# Mutating a minibinder against a EutN/CcmL microcompartment protein

The target is a EutN/CcmL family microcompartment protein from Bacillota.

Target sequence: MHIGRVVGTVVATRKDERLIGCKLMITQPLNVEEKPIGEALITVDTVGAGIGELVIYTVGTAARYAADKLQSPIDASIVGIIDNIDIYKELISSDHENMK

Starting binder sequence: SIADALIRELILFMRIAAGPFRVREVVIGGLLRYFADELVGRGVSLEYVKRFYERGLKQIKNPREAKRFREIWEQYQRIYREAKREAQ

The predicted pose of the binder on its target:
Amino acid sequence: MHIGRVVGTVVATRKDERLIGCKLMITQPLNVEEKPIGEALITVDTVGAGIGELVIYTVGTAARYAADKLQSPIDASIVGIIDNIDIYKELISSDHENMK
Amino acid sequence: SIADALIRELILFMRIAAGPFRVREVVIGGLLRYFADELVGRGVSLEYVKRFYERGLKQIKNPREAKRFREIWEQYQRIYREAKREAQ
């Protein structure tokens, strides 16, 4: 699972039938300090994310399952919205520390 | 191992889905099926995954989130059994 910020949408329709019915977002990957890491990517929005929102996304085959589009060229899907990054940080920190 | 990493990712997702991150039910079902297909394909039993589930449950302090985490685990078990039948 990765985090990122929605920085735009793809409003132009594509002719690829495998993407019909998909809402596409431009997402900037972030670390937990909300600093950019790497380049923005196209993500399928399955959760109704808006521009400026902090999101959780998955990549690869998991993203196709999340979007229910196994036969599509989908490589990334938004699966959750983070309203409070400190709650997310606490979740990942407690899981890591207690597994030691 | 690749299997252990997949299981940890499953448990992390279940914690996210049980938390306040606005994850929709259809997304939960889809990702639980992804993990079930991957783990069934690798011959990983529910009993082995259950050890990770139990450890994850102990980390959850919020009773409402713990209840939701248990519900998602029950859903995963049903999906795993379906995936295993379909693979045979």

All structures and binding changes here are computed predictions, unconfirmed by measurement.

## p.Phe21Leu + p.Val27Ile

Characterise the predicted effect of these mutations on binding.

Result: Highly unfavourable. In the parent sequence, loop residue Phe21 lies against target Ile56, Ile82, Ile87, Tyr88 and Leu91, while Val27 in helix 2 touches target Val79. Shrinking one hydrophobic side chain or enlarging the other may spoil the fit, but the variant has no reliable pose to inspect.

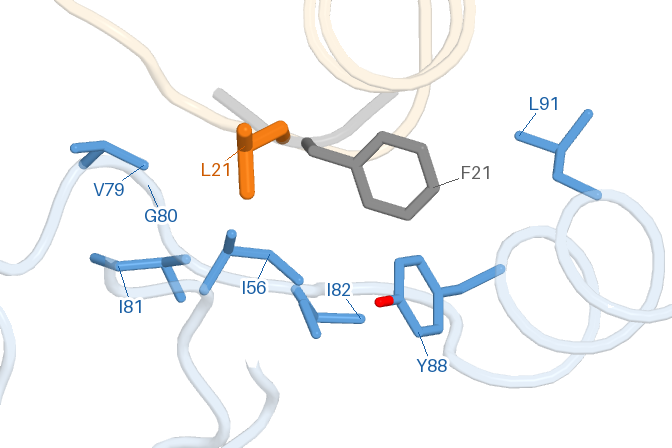
p.Phe21Leu near target Ile56, Ile82 and Tyr88, with the old side chain gray, the new one orange and target residues blue. Each close-up shows one of several predicted models, with close polar atoms joined by dashes; some don't hold up in repeat predictions, and the text doesn't count them.

## p.Arg24Met + p.Arg55Phe

What does this pair do to the modelled strength of the complex?

Result: Weakens it. The binder's loop residue Arg24 rests on target Val47, whereas Arg55 in helix 3 has no steady partner. Both mutations trade charge for hydrophobicity, and the uncertain placement leaves the cause open.

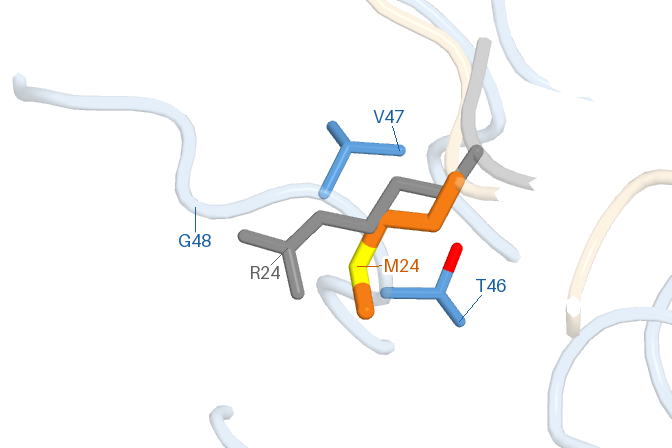
p.Arg24Met beside target Thr46 and Val47.

## p.Arg22Gly + p.Leu31Glu

Is the binder predicted to bind better with these mutations?

Result: No, worse, and without a dependable pose. Glycine cannot form the salt bridges from loop residue Arg22 to target Glu53 and Asp83. Glutamate brings charge to where Leu31, in helix 2, meets nonpolar target Ala62, Ala66 and Val79. Either could be costly.

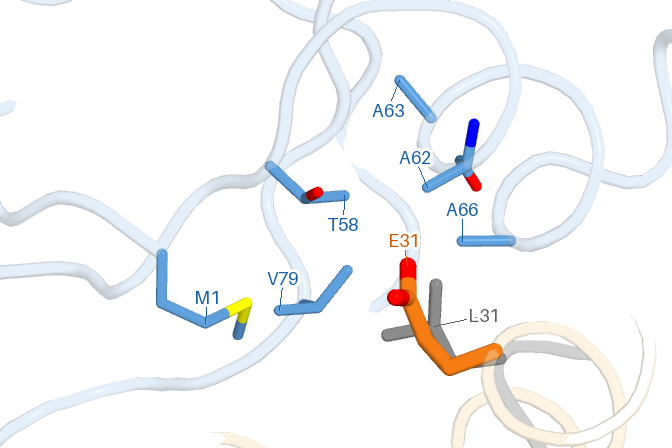
p.Leu31Glu near target Ala62, Ala66 and Val79.

## p.Gly30Tyr + p.Tyr34Met

Characterise the expected effect of this pair on binding.

Result: Binding suffers greatly. In binder helix 2, Gly30 only grazes target Tyr65, while Tyr34 lies against target Thr61, Ala62 and Tyr65. No convincing complex emerges; the added ring may crowd the site, or methionine may poorly replace a flat surface.

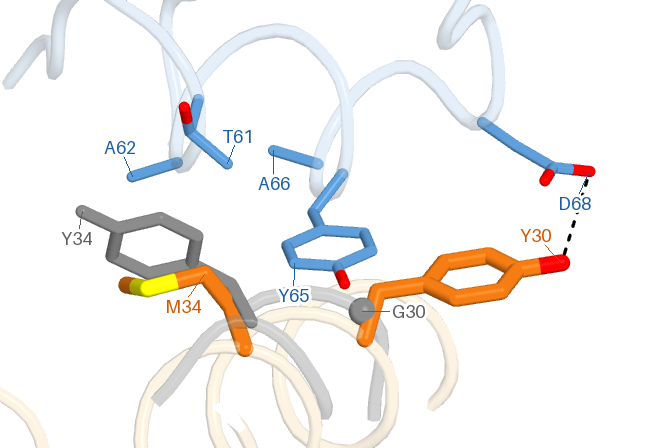
p.Gly30Tyr and p.Tyr34Met near target Thr61, Ala62 and Tyr65.

## p.Arg15Phe + p.Tyr34Leu

What do these mutations do to predicted complex strength?

Result: They weaken it sharply, leaving the pose unresolved. Arg15 in binder helix 1 touches target Leu91 and hydrogen-bonds to Ser94, a bond phenylalanine cannot make. Position 34 again loses its ring, which suggests that hydrophobicity alone may not suffice there.

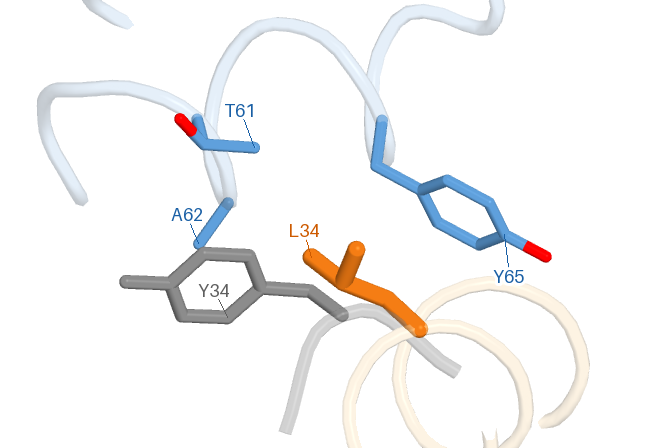
p.Tyr34Leu beside target Thr61, Ala62 and Tyr65.

## p.Glu9Arg + p.Phe21Tyr

Is binding expected to improve with this pair?

Result: No, it is much worse. Glu9 in binder helix 1 hydrogen-bonds to the backbone of target Met1, a role arginine is ill suited to copy. Tyrosine adds a hydroxyl to Phe21's hydrophobic surroundings. Both are plausible causes, with no trustworthy pose to decide between them.

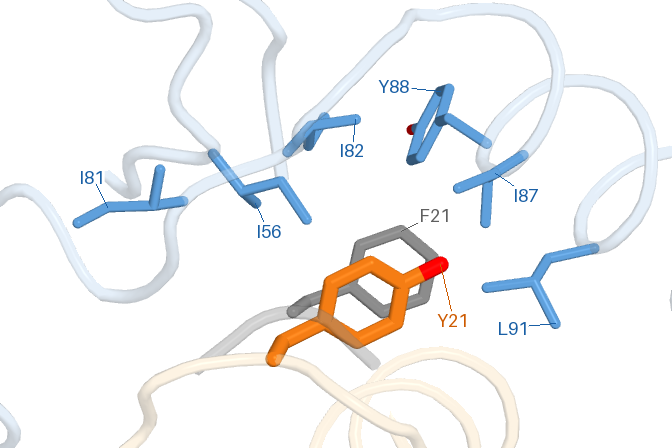
p.Phe21Tyr near target Ile56, Ile82 and Tyr88.

## p.Ile16Tyr + p.Arg22Thr

Characterise the computed effect of these mutations on binding.

Result: Strongly unfavourable, with no settled pose. Ile16 in binder helix 1 fits against target Ile56 and Tyr88, where tyrosine may be too bulky. Threonine, short and neutral, cannot replace Arg22's salt bridges.

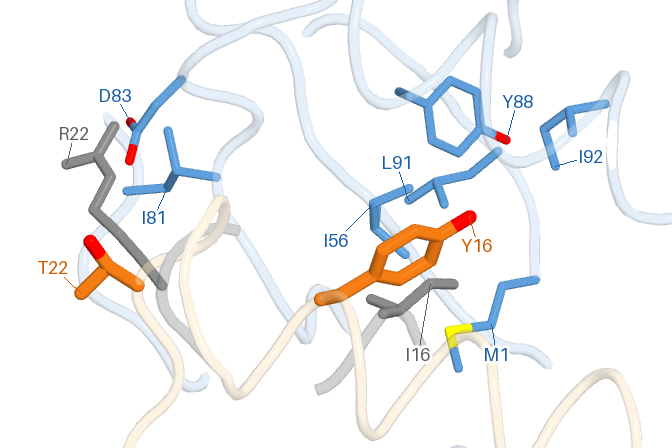
p.Ile16Tyr and p.Arg22Thr near target Ile56, Asp83 and Tyr88.

## p.Glu9Val + p.Arg22Lys

What does this pair do to the predicted strength of the complex?

Result: Weakens it greatly, and the docking becomes uncertain. Valine's side chain cannot hydrogen-bond to target Met1. Lysine keeps the charge at binder position 22, but may bridge two target carboxylates less well than arginine's broad guanidinium group.

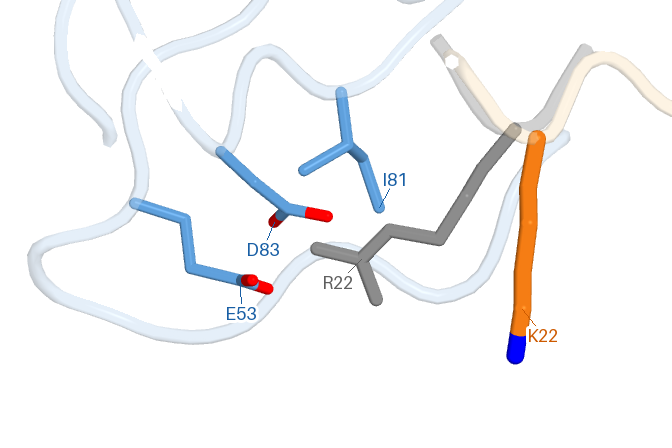
p.Arg22Lys, laid onto the earlier design's pose, near target Glu53, Ile81 and Asp83.

## p.Arg22Ile + p.Arg33Tyr

Does the modelled binder bind better with these mutations?

Result: No, far worse. Isoleucine might preserve Arg22's contact with target Ile81, but not its salt bridges. Arg33 in binder helix 2 leans on target Tyr65; without a credible pose, tyrosine's fit there is unknown.

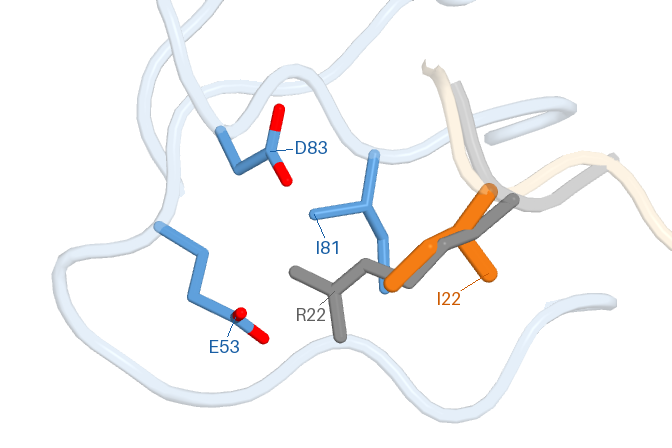
p.Arg22Ile beside target Glu53, Ile81 and Asp83.

## p.Val23Thr + p.Tyr34His

Characterise the predicted effect of this pair on binding.

Result: Highly favourable. In the binder's loop, Val23 simply touches target Val79, whereas the similarly shaped threonine hydrogen-bonds to its backbone. His34 keeps the contacts with target Thr61, Ala62 and Tyr65.

Binder Leu12 gains target Met1. Phe21 shifts toward target Val79 and Gly80, losing Ile87, Tyr88 and its backbone bond to Ile81. The threonine bond may anchor the loop, though neither mutation is tested alone. This variant becomes the parent sequence.

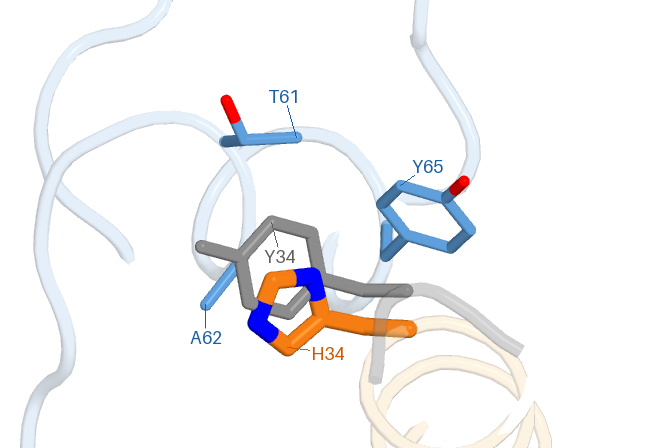
p.Tyr34His beside target Thr61, Ala62 and Tyr65.

## p.Phe21Trp + p.Arg24Leu

What do these mutations do to computed complex strength?

Result: They weaken it severely, and no firm pose is found. Binder Phe21 now sits against target Ile56, Val79, Gly80 and Ile82, where tryptophan may not fit. Arg24 now hydrogen-bonds to the backbone of target Thr46, which leucine's side chain cannot do.

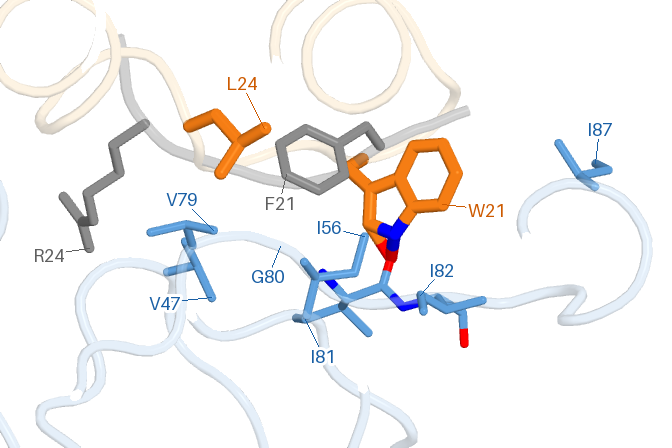
p.Phe21Trp and p.Arg24Leu near target Val47, Ile56 and Ile82.

## p.Arg24Gln + p.Arg33Gln

Is the binder predicted to bind better with this pair?

Result: No, worse. Binder Gln24 touches target Val47 but lacks arginine's bond to Thr46, while Gln33 still meets target Tyr65. The missing bond or the reduced positive charge could explain the decline.

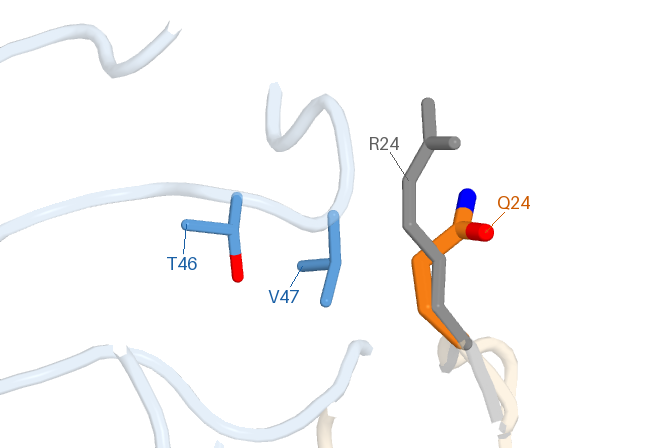
p.Arg24Gln beside target Thr46 and Val47.

## p.Leu12Val + p.His34Arg

Characterise the expected effect of these mutations on binding.

Result: Very unfavourable, with the binder's placement in doubt. Leu12 in helix 1 reaches target Met1 and Leu91, and valine may fall short. Arginine replaces the ring facing target Tyr65 with a flexible, charged chain that may fit less snugly.

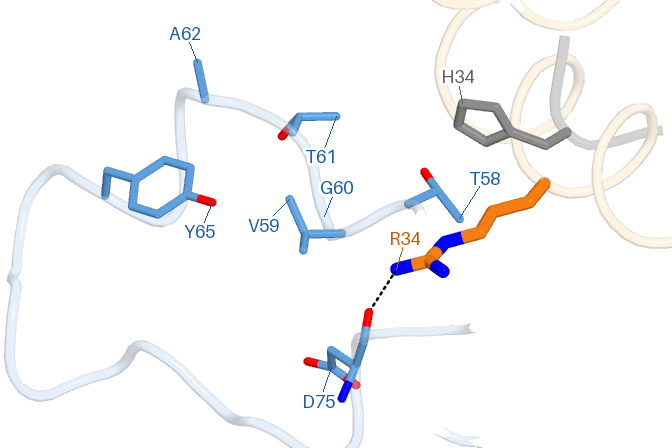
p.His34Arg near target Thr61, Ala62 and Tyr65.

## p.Gly30Arg + p.His34Tyr

What does this pair do to the modelled strength of the complex?

Result: Strengthens it. Where glycine hardly reaches the target, Arg30 lies along target Tyr65, Ala66 and Asp68, hydrogen-bonds to the Ala66 backbone and forms a salt bridge with Asp68. Binder Arg22 also gains a salt bridge to target Asp83.

The restored Tyr34 has the same partners as histidine, so Arg30 is the likelier, though unproven, source of the gain. Both mutations enter the parent sequence.

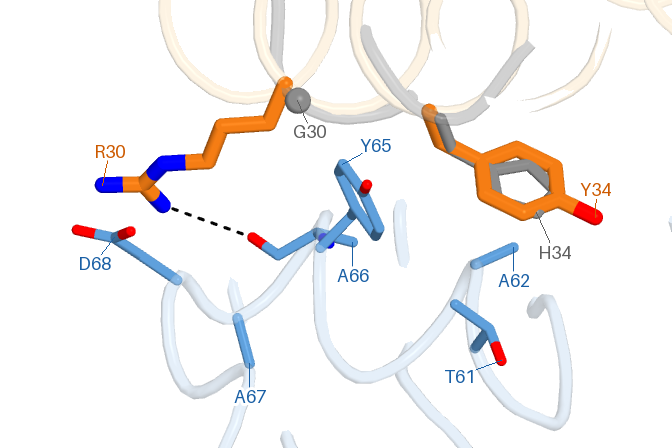
p.Gly30Arg and p.His34Tyr near target Tyr65, Ala66 and Asp68.

## p.Lys50Glu + p.Gln77Glu

Is binding expected to improve with these mutations?

Result: No, it stays about the same. These positions, in binder helices 3 and 4, make no lasting target contact before or after, which probably explains the tolerance. Binder Glu9 newly rests against target Met1, without evident benefit. The parent sequence stands.

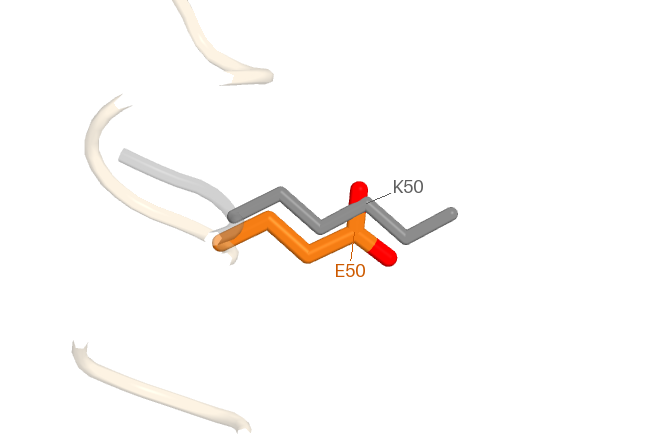
p.Lys50Glu, with no target residue close enough to be drawn.

## p.Arg15His + p.Phe21Leu

Characterise the computed effect of this pair on binding.

Result: Essentially neutral, and the pair is not kept. Binder His15 still touches target Leu91. Leu21 retains target Ile56 and Gly80 but gives up Val79 and Ile82. A ring is thus dispensable at position 21 here; the earlier loss with leucine may reflect p.Val27Ile or the different parent sequence.

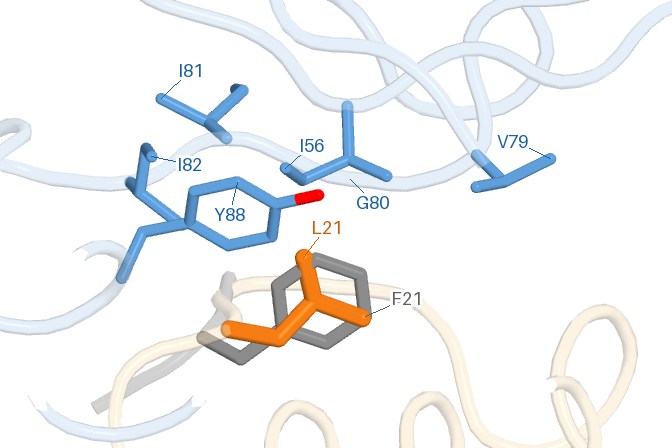
p.Phe21Leu near target Ile56, Gly80 and Ile82.

## p.Arg22Lys + p.Leu31Tyr

What do these mutations do to predicted complex strength?

Result: They weaken it greatly. Binder Lys22 keeps a backbone bond to target Ile81 but loses both salt bridges and the packing against Ile81. Tyr31 trades target Ala66 for Met1 and Thr58, hydrogen-bonding to the latter, while binder Arg30 loses target Tyr65. The new contacts apparently fail to offset the losses.

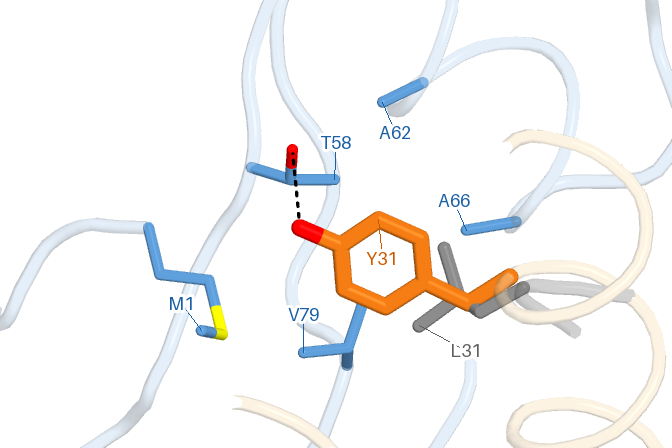
p.Leu31Tyr near target Met1, Thr58 and Ala62.

## p.Phe13Gln + p.Arg30Tyr

Does the modelled binder bind better with this pair?

Result: No, much worse, and it lacks a well-defined pose. Glutamine makes the helix 1 contact between Phe13 and target Met1 more polar. Tyrosine cannot reproduce Arg30's salt bridge to target Asp68. Either change could be responsible.

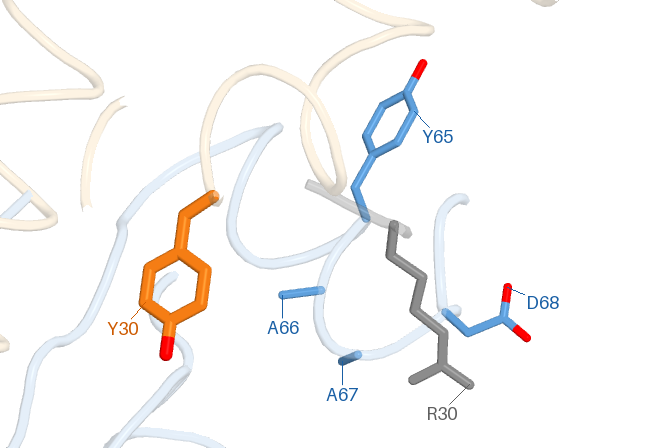
p.Arg30Tyr, laid onto the earlier design's pose, near target Tyr65, Ala66 and Asp68.

## p.Ala5Phe + p.Tyr34Phe

Characterise the predicted effect of these mutations on binding.

Result: Binding is about unaltered. In binder helix 1, Phe5 reaches target Met99, where alanine has no steady partner. Phe34 preserves the contacts with target Thr61, Ala62 and Tyr65, suggesting that the ring matters more than its hydroxyl. Neither mutation is carried forward.

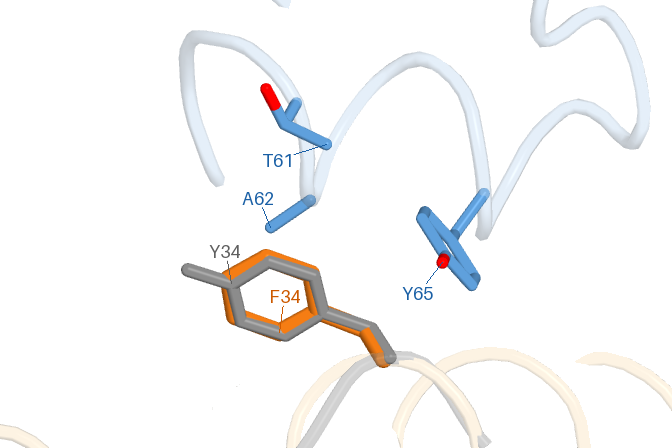
p.Tyr34Phe beside target Thr61, Ala62 and Tyr65.

## The best design

The best design is the starting binder with p.Val23Thr + p.Gly30Arg. It is predicted to bind far better than the start, with a confidently modelled interface.

Final binder sequence: SIADALIRELILFMRIAAGPFRTREVVIGRLLRYFADELVGRGVSLEYVKRFYERGLKQIKNPREAKRFREIWEQYQRIYREAKREAQ

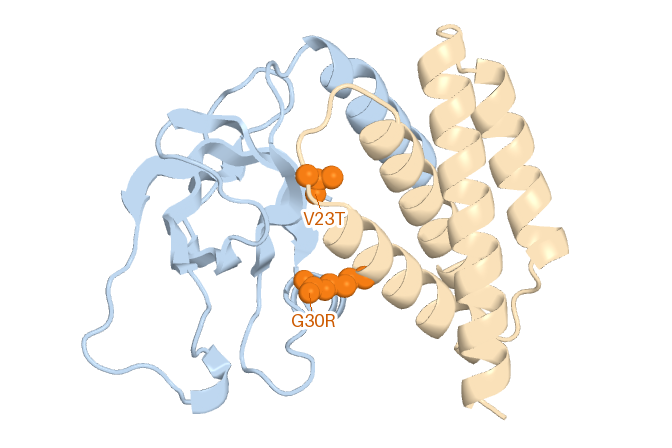
The final complex, with the target pale blue, the binder pale orange and side chains that differ from the start as orange spheres.

## What this target wants

Because the mutations come in pairs, preferences at single positions are inferences. In the binder's loop, the predictions favour a medium-sized hydrophobic residue at 21 against target Ile56, and arginine at 22 between target Glu53 and Asp83. Threonine at 23 and arginine at 24 supply hydrogen bonds to the backbone of target Val79 and Thr46.

In helix 2, they favour arginine at 30 reaching target Asp68, compact nonpolar residues at 27 and 31 against target Val79, and an aromatic ring at 34 beside target Tyr65. In helix 1, they favour keeping Glu9, Leu12, Phe13 and Ile16 facing the target's Met1 and Tyr88 region.

The predictions argue against replacing Arg22, even with lysine, or Arg24. They also disfavour tyrosine or tryptophan at 21, tyrosine at 30, glutamate or tyrosine at 31, and methionine, leucine or arginine at 34.